Refining a minibinder against a STAS-like domain, one substitution at a time

An arginine, set between a proline and a tyrosine in a surface loop, marked the binding site on the target, a STAS-like domain-containing protein from Alphaproteobacteria. Arginine offers a partner both a charged tip to pair with and a long stem to lean on.

The target sequence was: MNTVVFSIAKDFSPHPGPRYAKQGANSGESLRQHLMKILRDHPTKLLIDLDGTKGIGSSFLDEAFGGLVRSEHMSKNDLLNCFEFRSTLDPSYIVEIIDSINRAEPAATH

The starting design, a 65-residue minibinder, was: MKKLTEEQIREFDEVEFKEAKKTFKKYKKLFKKNGFEVSKSDQNGFVMAVHSALTGAVRKIVESQ

Computed backbone of the complex, before any changes:
């Protein structure tokens, strides 16, 4: 399986925003939706690079990655097969992402 | 250990984000009064930092149940 680097700073925004799109630009919700489109159009493994932003909030990370479990209903195993994470300048982002994934439970569907 | 549902996450997040923005508005005045300049990037960073702290505090209370 090919691994493609997705840089949040370069490929999404150097200014990650709030949790939800209705709250502002470059939201965690928007990133989640963008990543799902990539995976649906071109099944690949994504290396998510978190370096280079001006700062990333916990709610952004929780919605972008915890929301893969809650809202997109990915199993945690599938999520870890599709994504790898790199954050060399601030490794705590990786800890926050993993914690968010571990806490997440699938949300009720309609 | 309890966890917030998706609906509760949304409900708490709306309050947390609103309060983080209010907090910055107060500090913006203090920065200006004390001769500090605050860029748009600084504002965004401040709001995100406060929002993250509120989210963490809420999670700590919820998980202790």
């Amino acid at each position: 399986m090919n691994t493609v680097v997705f840089s949040i700073a370069k490929d999404f925004s150097p200014h990650p925003g709030p949790r939800y799109a209705k709250q502002g630009a470059n939201s965690g919700e928007s990133l989640r939706q963008h990543l799902m489109k990539i995976l649906r159009d071109h099944p690949t493994k994504l290396l998510i690079d978190l370096d280079g932003t001006k700062g990333i909030g916990s709610s952004f990370l929780d919605e972008a990655f915890g929301g893969l479990v809650r809202s997109e209903h990915m199993s945690k195993n599938d999520l870890l097969n599709c994504f790898e994470f790199r954050s060399t300048l601030d490794p705590s982002y990786i800890v926050e992402i993993i914690d968010s994934i571990n806490r997440a439970e699938p949300a009720a569907t309609h | 250990m309890k966890k917030l549902t998706e609906e509760q996450i949304r409900e708490f997040d709306e309050v947390e984000f609103k309060e983080a923005k209010k907090t910055f508005k107060k500090y913006k005045k203090l920065f200006k009064k004390n001769g500090f300049e605050v860029s748009k990037s600084d504002q965004n960073g401040f709001v995100m930092a406060v929002h993250s702290a509120l989210t963490g505090a809420v999670r700590k209370i919820v998980e202790s149940q």

All structures and changes in binding described here were computed, not measured. The binder's first helix lay along target Arg19 and its neighbours, while its second helix crossed target Ile56, Gly57 and Ser58 and reached Arg103. Each variant made one substitution in the best design so far and was compared with that design.

Phe17Lys, in the binder's first helix, had as its predicted consequence a large loss of binding. The phenylalanine had rested against target Pro18 and Gln23, whereas the lysine variant could not be placed reliably on the target. An aromatic face suits a proline ring, and a flexible, charged chain was probably a poor replacement. Phe17 stayed.

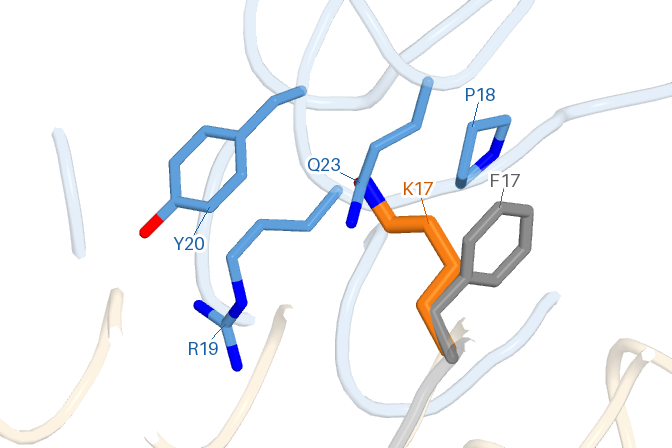
Phe17Lys, laid onto the earlier design's pose, with the old side chain gray, the new one orange, and target Pro18, Arg19, Tyr20 and Gln23 blue. Here and below, any dashes link polar atoms that lie close in one sampled model; only those that persist from model to model count as bonds in the text.

With Ile9Asn, in the same helix, recognition of the target was predicted to deteriorate. The isoleucine had nestled against target Arg19 and Arg70, and with asparagine the binding arrangement became uncertain. The likely reason was that the arginines' hydrocarbon stems favored a nonpolar neighbour over an amide. The substitution was dropped.

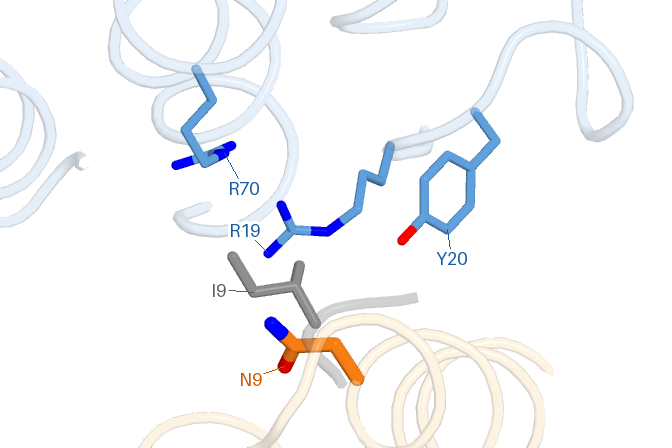
Ile9Asn beside target Arg19, Tyr20 and Arg70.

The computed outcome of Arg59Tyr, in the second helix, was a loss of binding. Binder Arg59 had lain against target Arg103 despite their shared positive charge. Tyrosine kept the contact without the repulsion, and binder Glu63 gained a salt bridge to Arg103, so the contacts did not explain the result. Arg59 was retained.

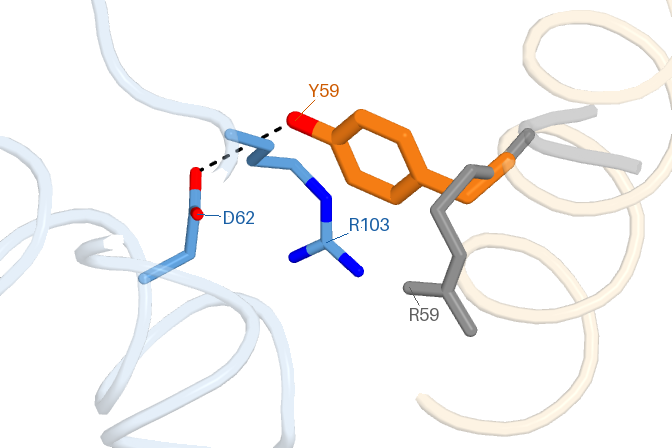
Arg59Tyr with target Asp62 and Arg103.

When Arg59Phe was introduced instead, predicted binding declined sharply. Where arginine had met target Arg103, phenylalanine yielded no dependable picture of the complex. Together with the tyrosine result, this suggested that the position preferred a flexible, polar side chain to a ring, especially a wholly nonpolar one. The starting design remained in place.

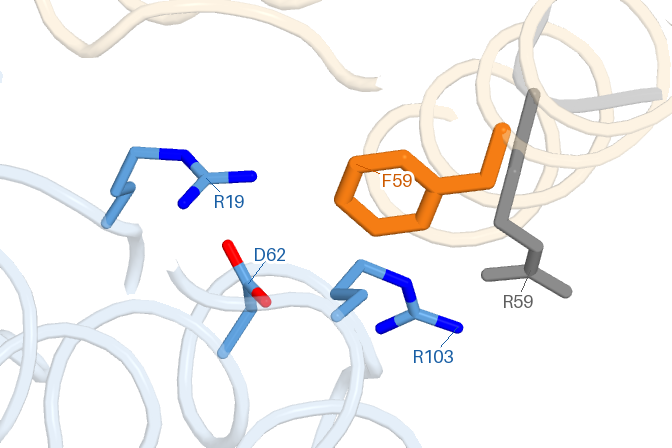
Arg59Phe with target Arg19, Asp62 and Arg103.

Asp13Glu, in the first helix, was predicted to be a setback. The aspartate had sat against target Arg19 and Tyr20, forming a salt bridge with Arg19 and a hydrogen bond with Gln23. Glutamate preserved these and added a hydrogen bond to target Ser59, while binder Ser41 met target Lys54. However, binder Lys3 came away from target Arg103, and binder Glu6 lost its hydrogen bond to target Ser71. The extra methylene may have nudged that end of the binder out of position, and the substitution was not kept.

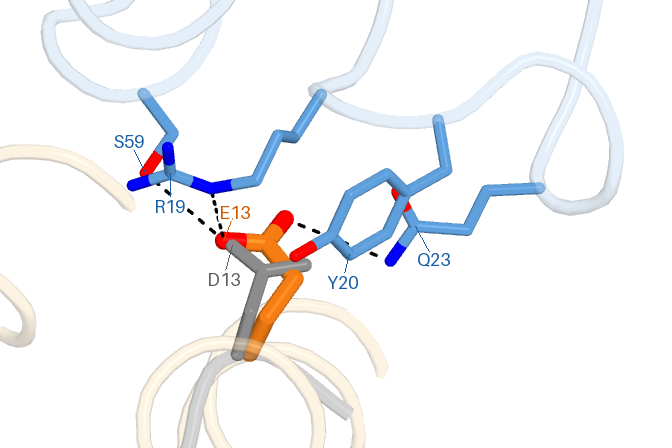
Asp13Glu among target Arg19, Tyr20, Gln23 and Ser59.

For Gly45Ala, in the second helix, the modelled consequence was a gain in binding. Glycine had made no consistent contact with the target, and the new methyl group only grazed target Lys54, but neighbouring binder Asn44 gained a hydrogen bond to the backbone of target Pro16. Alanine favors a helix much more than glycine does, so it may have steadied this stretch of the binder. This variant became the best design so far.

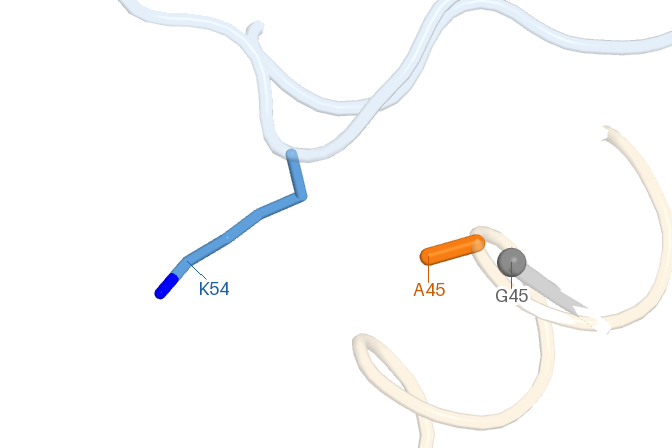
Gly45Ala near target Lys54.

With Asp13Ala made in that new design, recognition was expected to deteriorate severely. The aspartate had touched target Arg19 and Tyr20, paired with the charge of Arg19, and hydrogen-bonded to Gln23 and, in this design, Ser59. The alanine variant found no convincing placement, presumably because a methyl group could supply none of those polar interactions. Asp13 stayed.

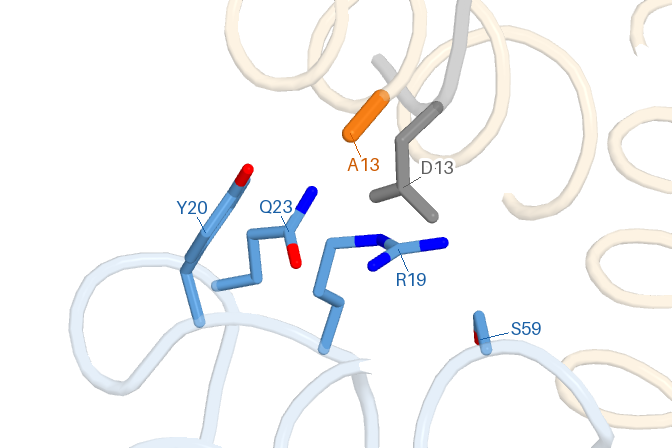
Asp13Ala with target Arg19, Tyr20, Gln23 and Ser59.

The predicted outcome of Ser52Ala, in the second helix, was a large loss of binding. Serine had hydrogen-bonded to the backbone of target Ser58, a residue that alanine merely brushed. Binder Asn44 also lost its bond to target Pro16, and binder Met48 shifted from target Gly17 to Gly55. Farther away, binder Lys3 settled against target Glu105, and binder Glu6 approached the like-charged target Glu63. The small hydroxyl thus seemed to hold much of the interface in register, and serine was retained.

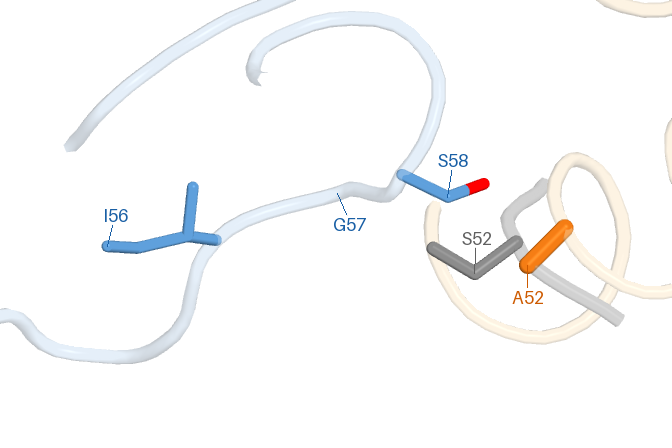
Ser52Ala facing target Ile56, Gly57 and Ser58.

When His51Gln was introduced one residue earlier in that helix, predicted binding improved. Histidine had formed a hydrogen bond with target Ser59, while glutamine made only glancing contact there. Elsewhere, binder Asp42 gained a salt bridge with target Lys54. Exchanging a rigid ring for a flexible chain may have let the helix seat better, so that the benefit appeared away from the substitution. Gln51 was carried forward with Ala45 in the best design so far.

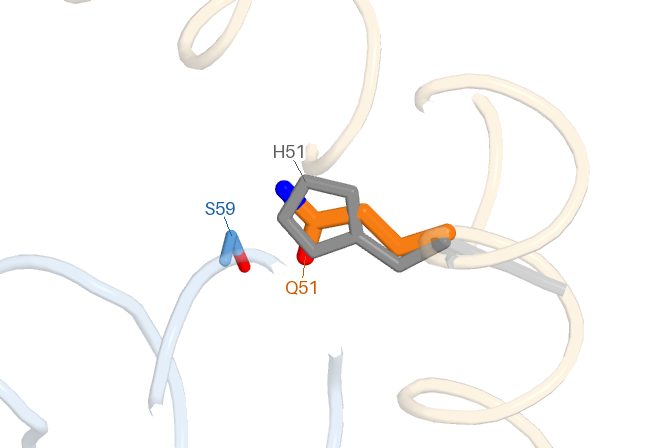
His51Gln beside target Ser59.

Ser52His was, by prediction, a major setback. In place of serine's bond to the backbone of target Ser58, histidine pressed against that residue and made a hydrogen bond of its own to it. Binder Arg59 gained a salt bridge with target Glu96, but the one between binder Asp42 and target Lys54 disappeared. Read alongside the alanine variant, this suggested that position 52 needed both small size and a hydrogen-bonding group. Ser52 stayed.

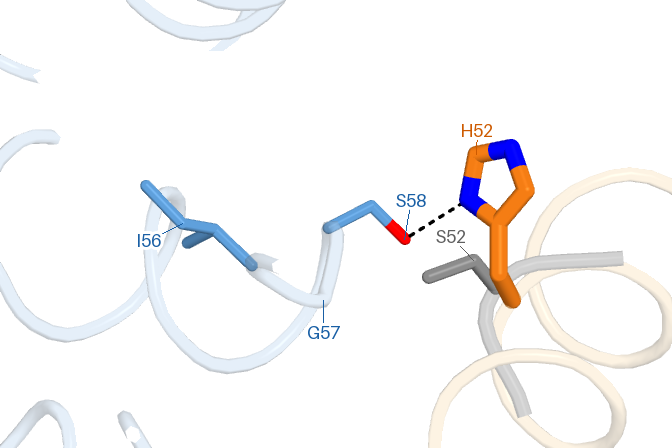
Ser52His facing target Ile56, Gly57 and Ser58.

Ile9Ala, back in the first helix, brought a large computed loss in complex formation. Isoleucine had reached target Arg19 and Arg70, but alanine kept no lasting contact. Binder Lys3 no longer leaned on target Arg103, and binder Glu6 lost its bond to target Ser71, although binder Arg59 paired with target Asp99. Since asparagine had also fared badly, position 9 appeared to need nonpolar bulk, and isoleucine was kept.

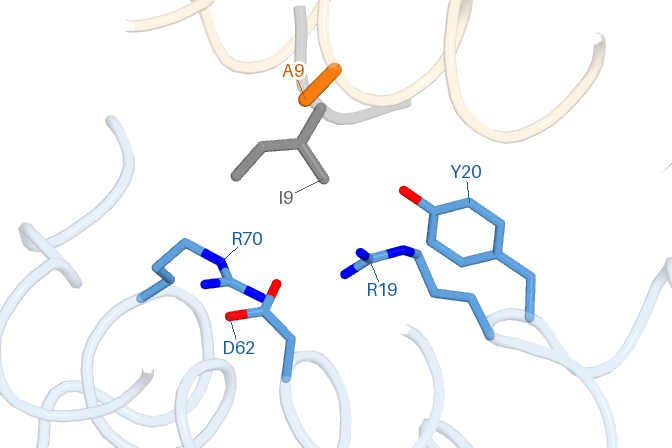
Ile9Ala with target Arg19, Tyr20, Asp62 and Arg70.

With Lys3Gln, in the binder's N-terminal loop, recognition was predicted to continue essentially unaltered. Lysine had lain against target Arg103, hydrogen-bonded to its backbone and formed a salt bridge with target Glu105. Glutamine kept only the packing against Arg103. Polar contacts on a flexible end compete with water and often contribute little, which may have been the case here. The substitution was not carried forward.

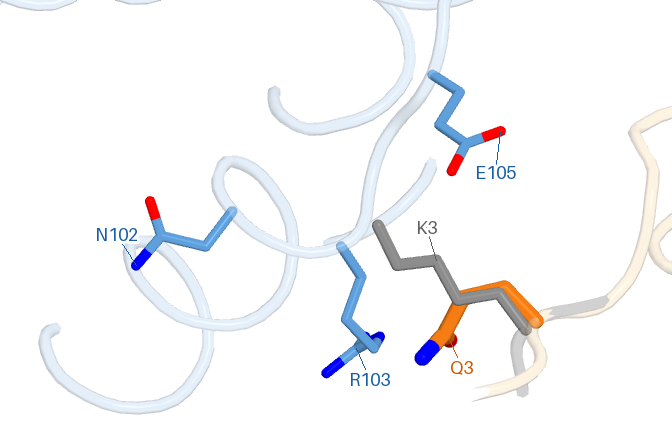
Lys3Gln near target Asn102, Arg103 and Glu105.

The modelled outcome of Gln51Tyr, in the second helix, was a large loss of binding. Glutamine had only skimmed target Ser59, whereas tyrosine lay against target Pro18 and Ser59 and hydrogen-bonded to the backbone of Arg19. In exchange, binder Asp42, Asn44 and Met48 lost their respective interactions with target Lys54, Pro16 and Pro18. The ring probably won its contacts by displacing its neighbours, in keeping with the earlier benefit of removing histidine. Gln51 remained.

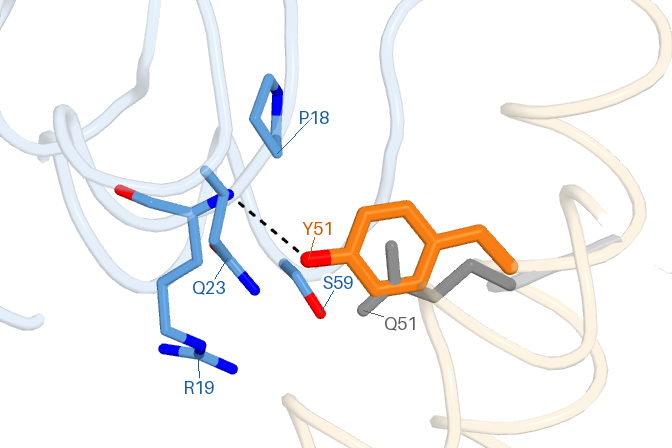
Gln51Tyr among target Pro18, Arg19, Gln23 and Ser59.

When Asn44His was introduced into the same helix, computed binding declined steeply. Histidine preserved asparagine's hydrogen bond to the backbone of target Pro16 and added contact with target His15. Yet binder Asp42 lost its salt bridge to target Lys54, and binder Met48 parted from target Pro18. Here too a larger side chain may have disturbed the seating of the helix, and the variant was set aside.

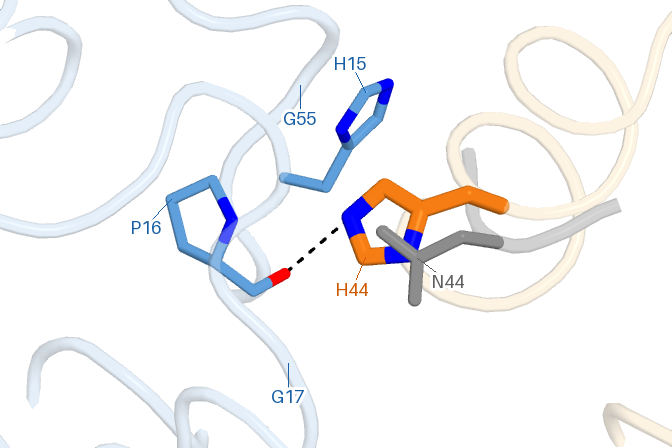
Asn44His beside target His15, Pro16, Gly17 and Gly55.

Asp13Ser, in the first helix, was predicted to be a severe setback. Aspartate had engaged target Arg19, Tyr20 and Gln23, and with serine no trustworthy arrangement emerged. Serine can form hydrogen bonds but carries no charge. Because both neutral replacements suffered large losses and glutamate a milder one, negative charge seemed the first requirement here and length the second. Asp13 was retained.

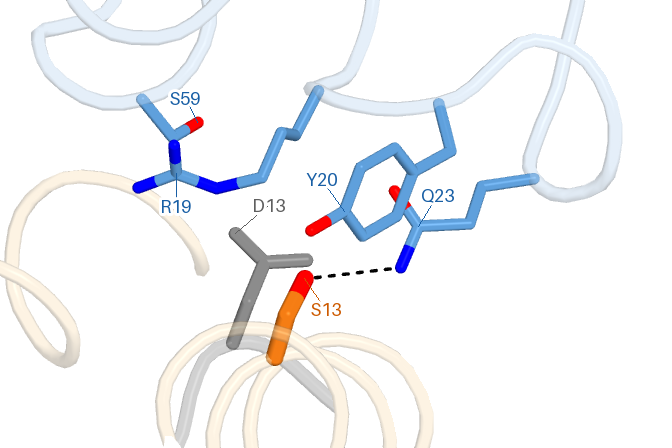
Asp13Ser with target Arg19, Tyr20, Gln23 and Ser59.

For Arg10Asp, also in the first helix, the predicted consequence was a loss of binding. Both side chains touched target Tyr20, but with aspartate the hydrogen bond from binder Glu6 to target Ser71 disappeared. A long, positive side chain probably suited the tyrosine ring better, and another acid among binder Glu6, Asp13 and Glu14 may have strained the helix. Arg10 stayed.

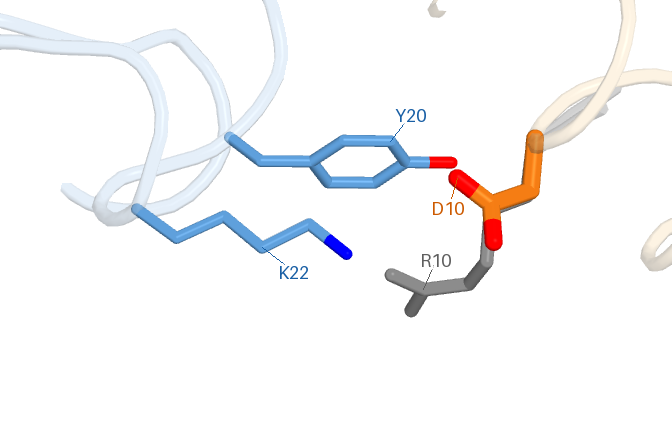
Arg10Asp near target Tyr20 and Lys22.

The best design overall combined Gly45Ala and His51Gln. It was predicted to bind far better than the starting design, and its interface was modelled with confidence.

Its sequence was: MKKLTEEQIREFDEVEFKEAKKTFKKYKKLFKKNGFEVSKSDQNAFVMAVQSALTGAVRKIVESQ

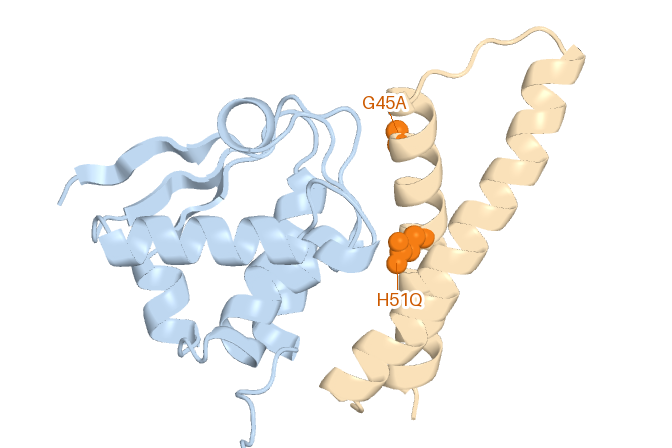
The whole final complex, with the target pale blue, the binder pale orange, and the side chains from Gly45Ala and His51Gln as orange spheres.

On the binder's first helix, the predictions favored a close fit around target Arg19: a short acid at position 13 to pair with its charge, a bulky nonpolar residue at 9 against Arg19 and Arg70, an aromatic ring at 17 against Pro18, and arginine rather than an acid at 10 beside Tyr20. The loop residue at binder position 3 accepted either lysine or glutamine.

On the second helix, they favored serine at 52 and asparagine at 44 to hydrogen-bond with the target's backbone, alanine over glycine at 45, and flexible polar side chains at 51 and 59. In that arrangement binder Met48 lay over target Gly17, Pro18 and Gly57, and binder Asp42 paired with target Lys54. The predictions argued against removing the charge at 13, the nonpolar bulk at 9 or 17, or the hydroxyl at 52, and against placing rings at 44, 51, 52 or 59, even where a ring made new contacts of its own.